Designing a minibinder for S-adenosylmethionine decarboxylase proenzyme

The target was S-adenosylmethionine decarboxylase proenzyme from Betaproteobacteria, possibly a single domain of it.

Target sequence: MKREVLPNRVPDSVPGPVSSAAAADNTLEHRPTGTHVLADLGGIAAEKLCSCEWLDTLLRSAAQAANARVLHSHFHGFGDGQGVTGVVLLAESHISIHTWPECGFAAADIFMCGDAQPELALAIVMEALQPASHSVQSIYRSPPGRLP

Starting binder sequence: SARLVRGLLEVYIQGEQFDEAATTVERALAEAGPELDRILEAMVELFEEEGMTEYADTVERFLRGETDLTDEELAEHLARLFRRDARRARRAQ

Modelled complex:
Amino acid sequence: MKREVLPNRVPDSVPGPVSSAAAADNTLEHRPTGTHVLADLGGIAAEKLCSCEWLDTLLRSAAQAANARVLHSHFHGFGDGQGVTGVVLLAESHISIHTWPECGFAAADIFMCGDAQPELALAIVMEALQPASHSVQSIYRSPPGRLP
Amino acid sequence: SARLVRGLLEVYIQGEQFDEAATTVERALAEAGPELDRILEAMVELFEEEGMTEYADTVERFLRGETDLTDEELAEHLARLFRRDARRARRAQ
Repeated sequence: MKREVLPNRVPDSVPGPVSSAAAADNTLEHRPTGTHVLADLGGIAAEKLCSCEWLDTLLRSAAQAANARVLHSHFHGFGDGQGVTGVVLLAESHISIHTWPECGFAAADIFMCGDAQPELALAIVMEALQPASHSVQSIYRSPPGRLP
Repeated sequence: SARLVRGLLEVYIQGEQFDEAATTVERALAEAGPELDRILEAMVELFEEEGMTEYADTVERFLRGETDLTDEELAEHLARLFRRDARRARRAQ
């Protein structure tokens, strides 16, 4: 006997492959599209704008809560009581911040792709910094013209 | 939302801003409504990641029904733990 009959073979009529939607959901995460949130945050207490270590913690935590993967960060301070410039590199995106404690001002930019939620990251930053005023702009980013 | 609460607590815990963490927990549980279980589960995950075993155990026992605490009493208990750690952090400086 060269051929065996398997006892657990599938029924003769099988519905068509209708589960491709789940696979398509996974492939959507690789599209080169994203949202860029630009936030001007004013009226912030100066002590919240001077610490590289604390701002690094804030932006890393905001990114993680927003479902973005943190790769690396770098923050540079300009001296005691002075501003900070910093960036958090994410898997396919970034968060950056520039602070002016003397003006109570922070300029933040949050670029996130895939299923990450830049609005949640901004909400965390704003709750921690407690700005008295803000101006927020969101810009959709995608390849120009024809897509592959 | 559960992600917002978790993110704020993570910021405050890592920054040793334990008074702010206490306030965050009190507000989050008071406002949780139908999100309560998701918020508590997110808190357990965070507390475990931060090595905060006493906090994680407190929430886990509540989730299992092993305590007779109300939501408000749970929030008060967690807030007391945070305020204890706020005092410890001030003394260490």

Every structure and binding effect described here was predicted by computation, and none was measured.

The first step made the binder substitutions E10Q+V11F, and the predicted effect was strongly positive. Both positions lay on the binder's first helix. V11 had reached only the target's L58, whereas the phenylalanine ring spread across W54, T57, L58, S61 and A128, a largely nonpolar patch on the target's helices. E10 had rested against the target's S61, but Q10 found no lasting partner. The binder also shifted in its site, and its L8 came away from the target's I124. Burial of the ring was the likeliest source of the gain, although this step could not separate it from the removal of a charge at position 10. The double variant became the working design.

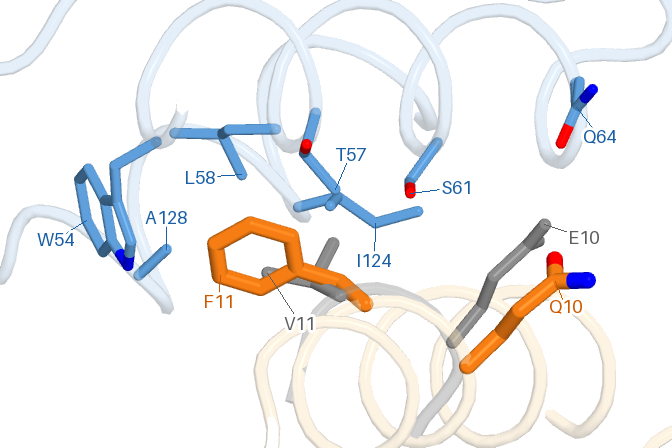
Binder substitutions E10Q+V11F with target residues W54, T57, L58, S61, Q64, I124 and A128; in the close-ups, old side chains are gray, new ones orange and target residues blue. Dashes in these pictures mark polar contacts in a single prediction; the text goes by what most predictions agree on, which may be fewer bonds.

Next came G15M, which also had a large positive predicted effect. One helical turn beyond F11, the glycine had offered the target nothing to hold. Methionine lay across the target's E53, W54 and T57, extending the surface covered by F11. Its flexible, nonpolar chain probably suited the tryptophan ring and the threonine methyl group, and replacing glycine may also have steadied the helix. Elsewhere, F11 lost contact with S61, and the binder's R3 gave up a hydrogen bond to the backbone of the target's A65. M15 was carried into the working design.

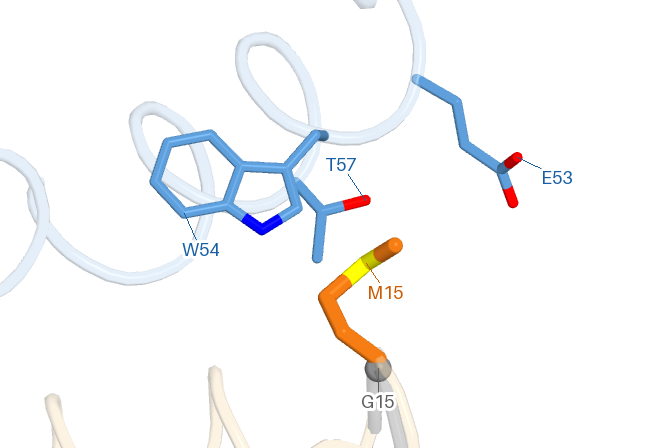
G15M on the binder, shown with target residues E53, W54 and T57.

With L4V+F11Y, the predicted effect was strongly negative. Near the start of the first helix, V4 still met the target's L120, as the leucine had. Y11 kept T57, L58 and A128 but lost W54, and the hydrogen bond from the binder's Q17 to W54 disappeared too. New contacts from the binder's R3 to A65 and from its L8 to I124 did not compensate. The tyrosine hydroxyl may have been awkward to fit in the nonpolar patch, but the shorter side chain at position 4 could have shared the blame. The working design stayed as it was.

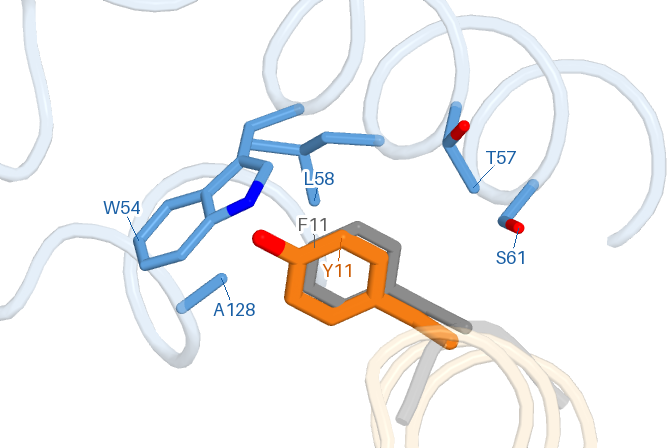
F11Y on the binder, with target residues W54, T57, L58, S61 and A128.

Y12V on its own had a large negative predicted effect and was not kept. The tyrosine had only grazed the target's E127 and A128, and valine made no persistent contact. So small a change at the interface did not explain the size of the loss. The ring may have supported the binder's own fold, or the β-branched valine may have sat poorly in the helix.

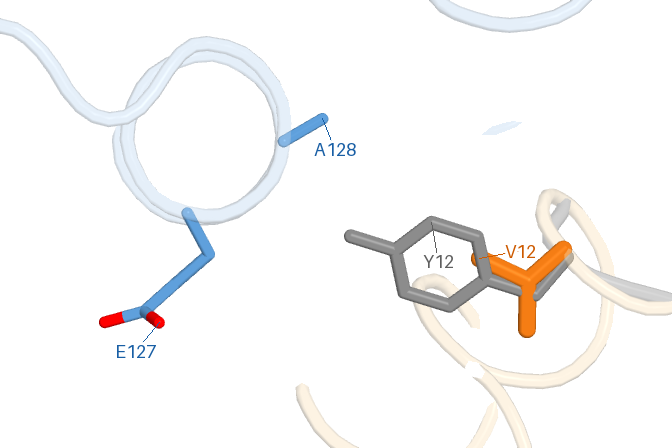
Binder substitution Y12V beside the target's E127 and A128.

The predicted effect of L4M+M15Y was likewise strongly negative, and the pair was set aside. M4 reached further than leucine, adding the target's A123 and E127 to L120, while Y15 lay against E53, W54 and T57 just as methionine had. The contacts therefore offered no clear reason. A rigid ring at position 15 might have fitted less closely than a flexible chain, but neither substitution was tested alone.

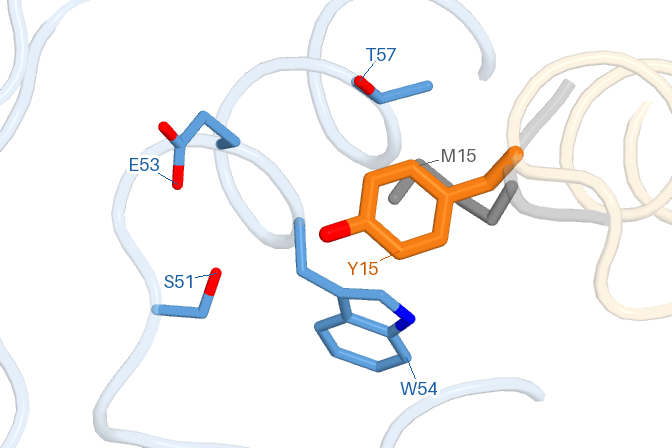
M15Y on the binder, with target residues S51, E53, W54 and T57.

S1M+F11Q followed, with a strongly negative predicted effect. S1, at the binder's N-terminus, had only brushed the target's L120, whereas F11 had covered W54, T57, L58 and A128. The variant could not be placed reliably on the target, so its new contacts were unknown. Putting a polar amide where the ring had been was the more plausible cause, though M1 could not be cleared. Neither substitution was retained.

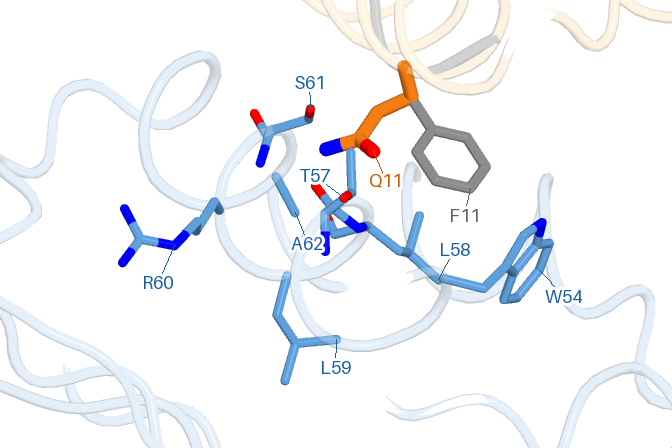
F11Q, with the variant laid onto the earlier design's pose, among target residues W54, T57, L58, L59, R60, S61 and A62.

For R3A, the predicted effect was essentially neutral. The arginine had formed a hydrogen bond to Q117, in a target loop, and had leaned against L120. Alanine only skimmed the target's A65, L120 and I124. The hydrogen bond was apparently worth little, as is common for polar contacts that must compete with water at the edge of an interface. With nothing gained, the working design kept R3.

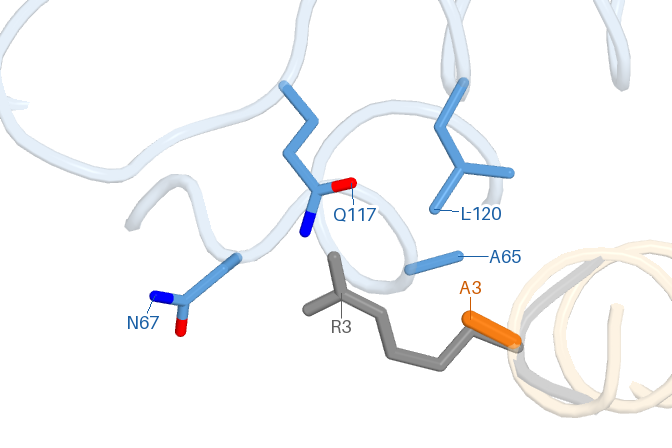
R3A on the binder, with target residues A65, N67, Q117 and L120.

L4N+F11M gave a large negative predicted effect and was dropped. The binder's L4 had sat against the target's L120, and F11 against the patch around L58, but the variant's position was too uncertain to assign contacts. Asparagine brought a polar group to one nonpolar site, and methionine took the flat ring away from the other. Either could have contributed.

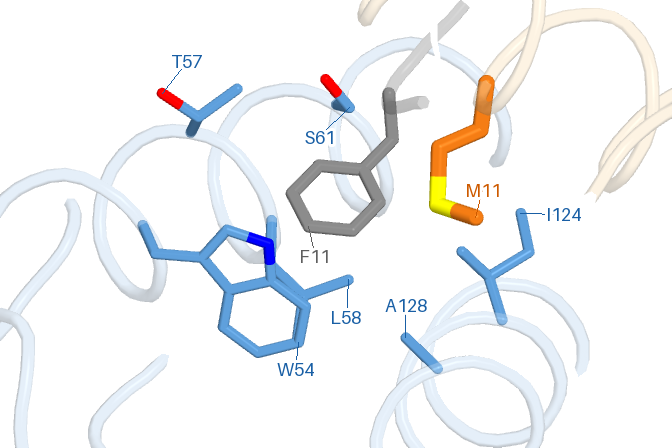
Binder substitution F11M with target residues W54, T57, L58, S61, I124 and A128.

The step to L8Q+F11A was also strongly negative in its predicted effect. L8 had lain against the target's E127, while Q8 made only glancing contact with I124 and E127. A11 was too short to cover the phenylalanine's patch and merely brushed S61 and I124. Nearby binder residues adjusted: Q14 formed a hydrogen bond to S61, Q17 settled against W54, and M15 traded E53 for L58. These gains seemed unable to replace the nonpolar bulk lost from the two positions, and the working design was unchanged.

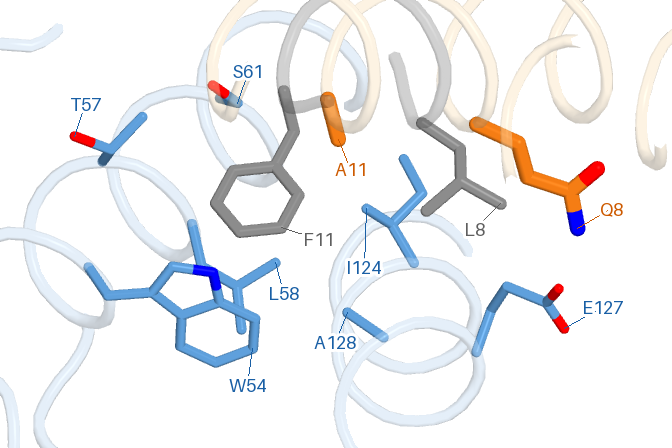
L8Q+F11A on the binder, with target residues W54, T57, L58, S61, I124, E127 and A128.

Q17I had a negative predicted effect, plain but smaller than the other losses so far. Q17 sat in the loop after the first helix and formed a hydrogen bond to the target's W54. Isoleucine could not make that side-chain bond and had only slight contact with the tryptophan. A new hydrogen bond from the binder's Q10 to the target's Q64 did not make up the difference. Glutamine was kept, its polar link to W54 apparently more useful than that of R3 to Q117.

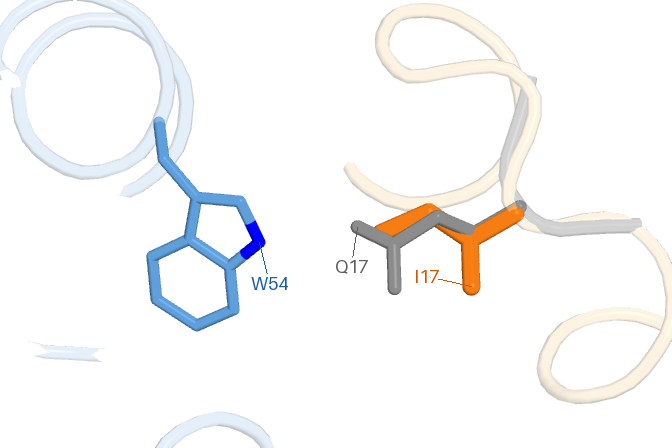
Binder substitution Q17I next to the target's W54.

F11V restored the original valine, and the predicted effect was large and negative. V11 touched the target's L58 and I124 but left W54, T57 and A128. Because Q10 and M15 remained in place, this step isolated the value of the phenylalanine, which stayed in the working design. Nonpolar character alone was evidently insufficient, and the site seemed to need the breadth of the ring.

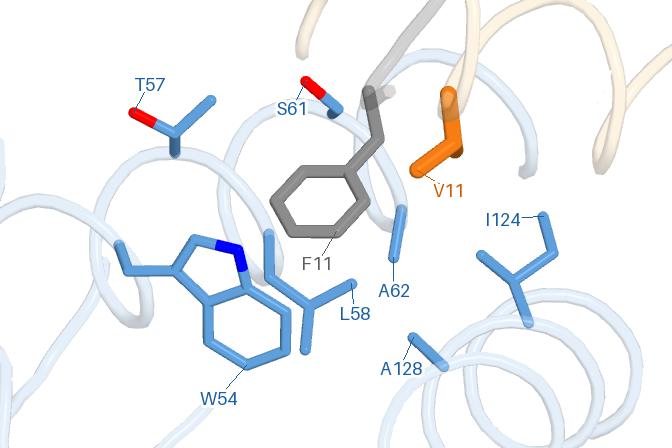
F11V on the binder, with target residues W54, T57, L58, S61, A62, I124 and A128.

For M15Y+Q17K the predicted effect was strongly negative, and neither was adopted. Both original residues had engaged the target's W54, M15 through nonpolar contact and Q17 through its hydrogen bond. No dependable arrangement emerged for the variant complex. Disturbing both partners of W54 at once may have been the problem. Y15 had now appeared in two unfavorable variants, though each time with another substitution.

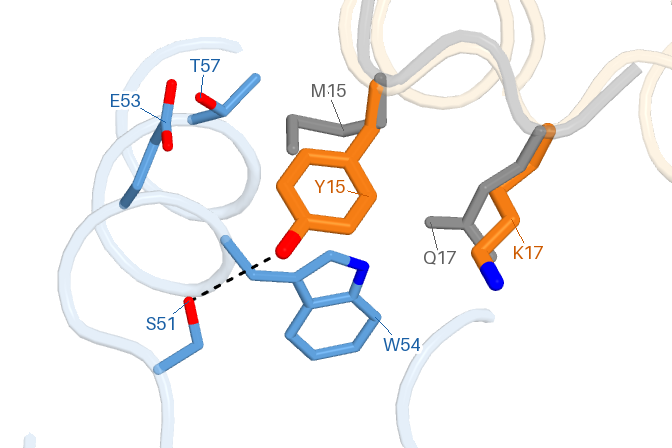
M15Y+Q17K on the binder, with target residues S51, E53, W54 and T57.

A large negative predicted effect also followed F11I+Y12F, which was discarded. The model could not settle where this variant sat, so the contacts of F11 and the light touch of Y12 on the target's E127 and A128 had no counterparts to compare. Y12F removed only a hydroxyl, while F11I exchanged the ring for a β-branched chain. The result with valine made I11 the likelier cause, without proving it.

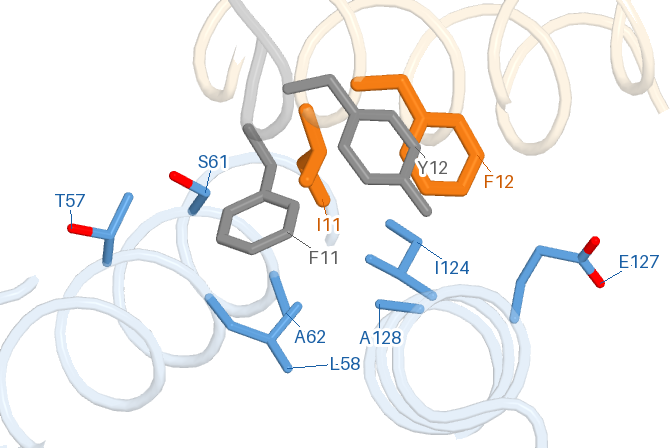
F11I+Y12F on the binder, with target residues T57, L58, S61, A62, I124, E127 and A128.

When F11M+M15S was tried, the predicted effect was strongly negative. M11 covered much of the same ground as the ring, keeping the target's W54, T57 and L58 and exchanging A128 for S61. The short, polar S15 lost E53 and only grazed W54 and T57, which probably undid much of what G15M had gained. The binder's Q10 again formed a hydrogen bond to the target's Q64, without rescuing the variant. The loss could not be divided between the substitutions, and neither was kept.

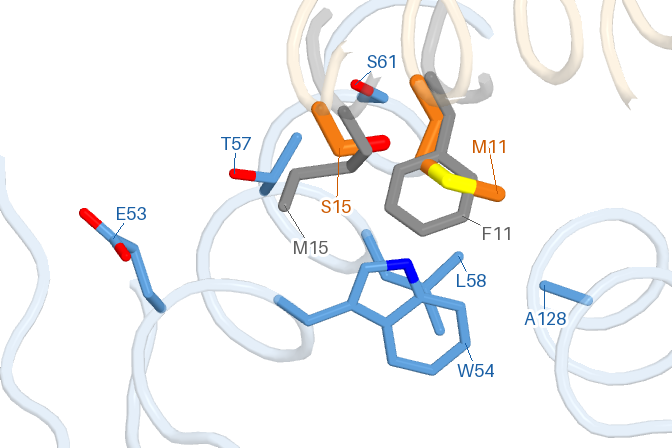
F11M+M15S on the binder, with target residues E53, W54, T57, L58, S61 and A128.

F11T, too, had a large negative predicted effect, leaving the working design unchanged. Threonine touched the target's L58 and S61 and formed a hydrogen bond to the serine, but it no longer reached W54, T57 or A128. As with valine, the side chain appeared too small for the site, and the polar bond did not repay the lost coverage.

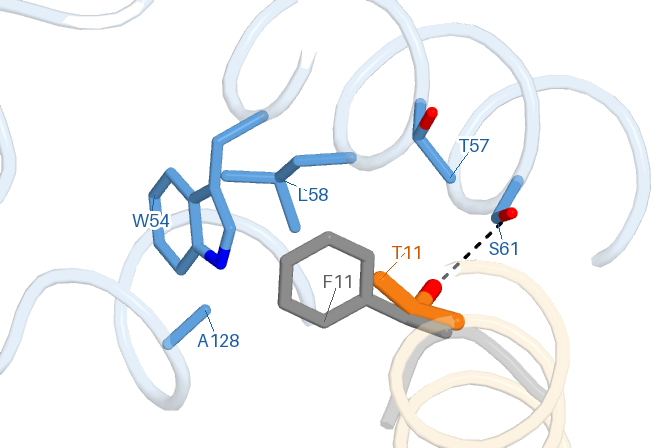
Binder substitution F11T with target residues W54, T57, L58, S61 and A128.

The best design overall carried E10Q+V11F+G15M. It was predicted to bind far better than the starting design, and its interface was modelled with confidence.

Final binder sequence: SARLVRGLLQFYIQMEQFDEAATTVERALAEAGPELDRILEAMVELFEEEGMTEYADTVERFLRGETDLTDEELAEHLARLFRRDARRARRAQ

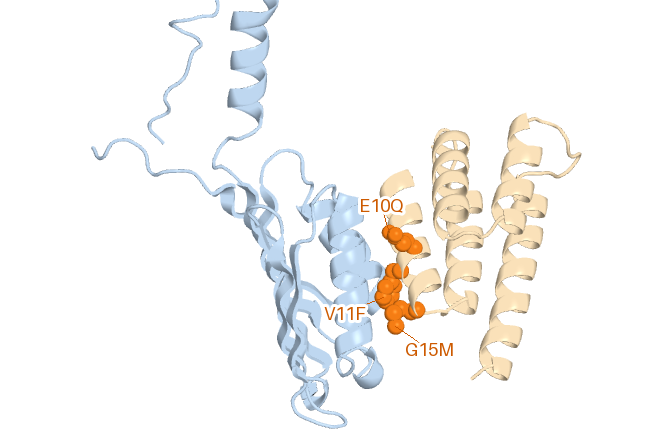
The whole final complex, with the target in pale blue, the binder in pale orange and the side chains that differ from the start as orange spheres.

Taken together, the predictions favored a binder helix that covered the target's surface around W54, T57 and L58 with large nonpolar side chains. They favored phenylalanine at binder position 11, reaching across to A128, and methionine at position 15, lying over E53, W54 and T57. Glutamine at 17 supplied a useful hydrogen bond to W54, and tyrosine at 12 was preferred to valine despite its slight contact. The binder's L4 against L120, L8 against E127 and Q14 against T57 rounded out the interface, although none was varied alone. Position 3 tolerated alanine, and the separate contribution of Q10 remained unknown.

The predictions argued most clearly against small or β-branched residues at 11, and against trading the hydrogen bond at 17 for a nonpolar side chain. Tyrosine, methionine or glutamine at 11, and tyrosine or serine at 15, also fared poorly, but only ever in paired substitutions. New hydrogen bonds to the target's S61 or Q64 never offset a weakened hold on the surface around W54.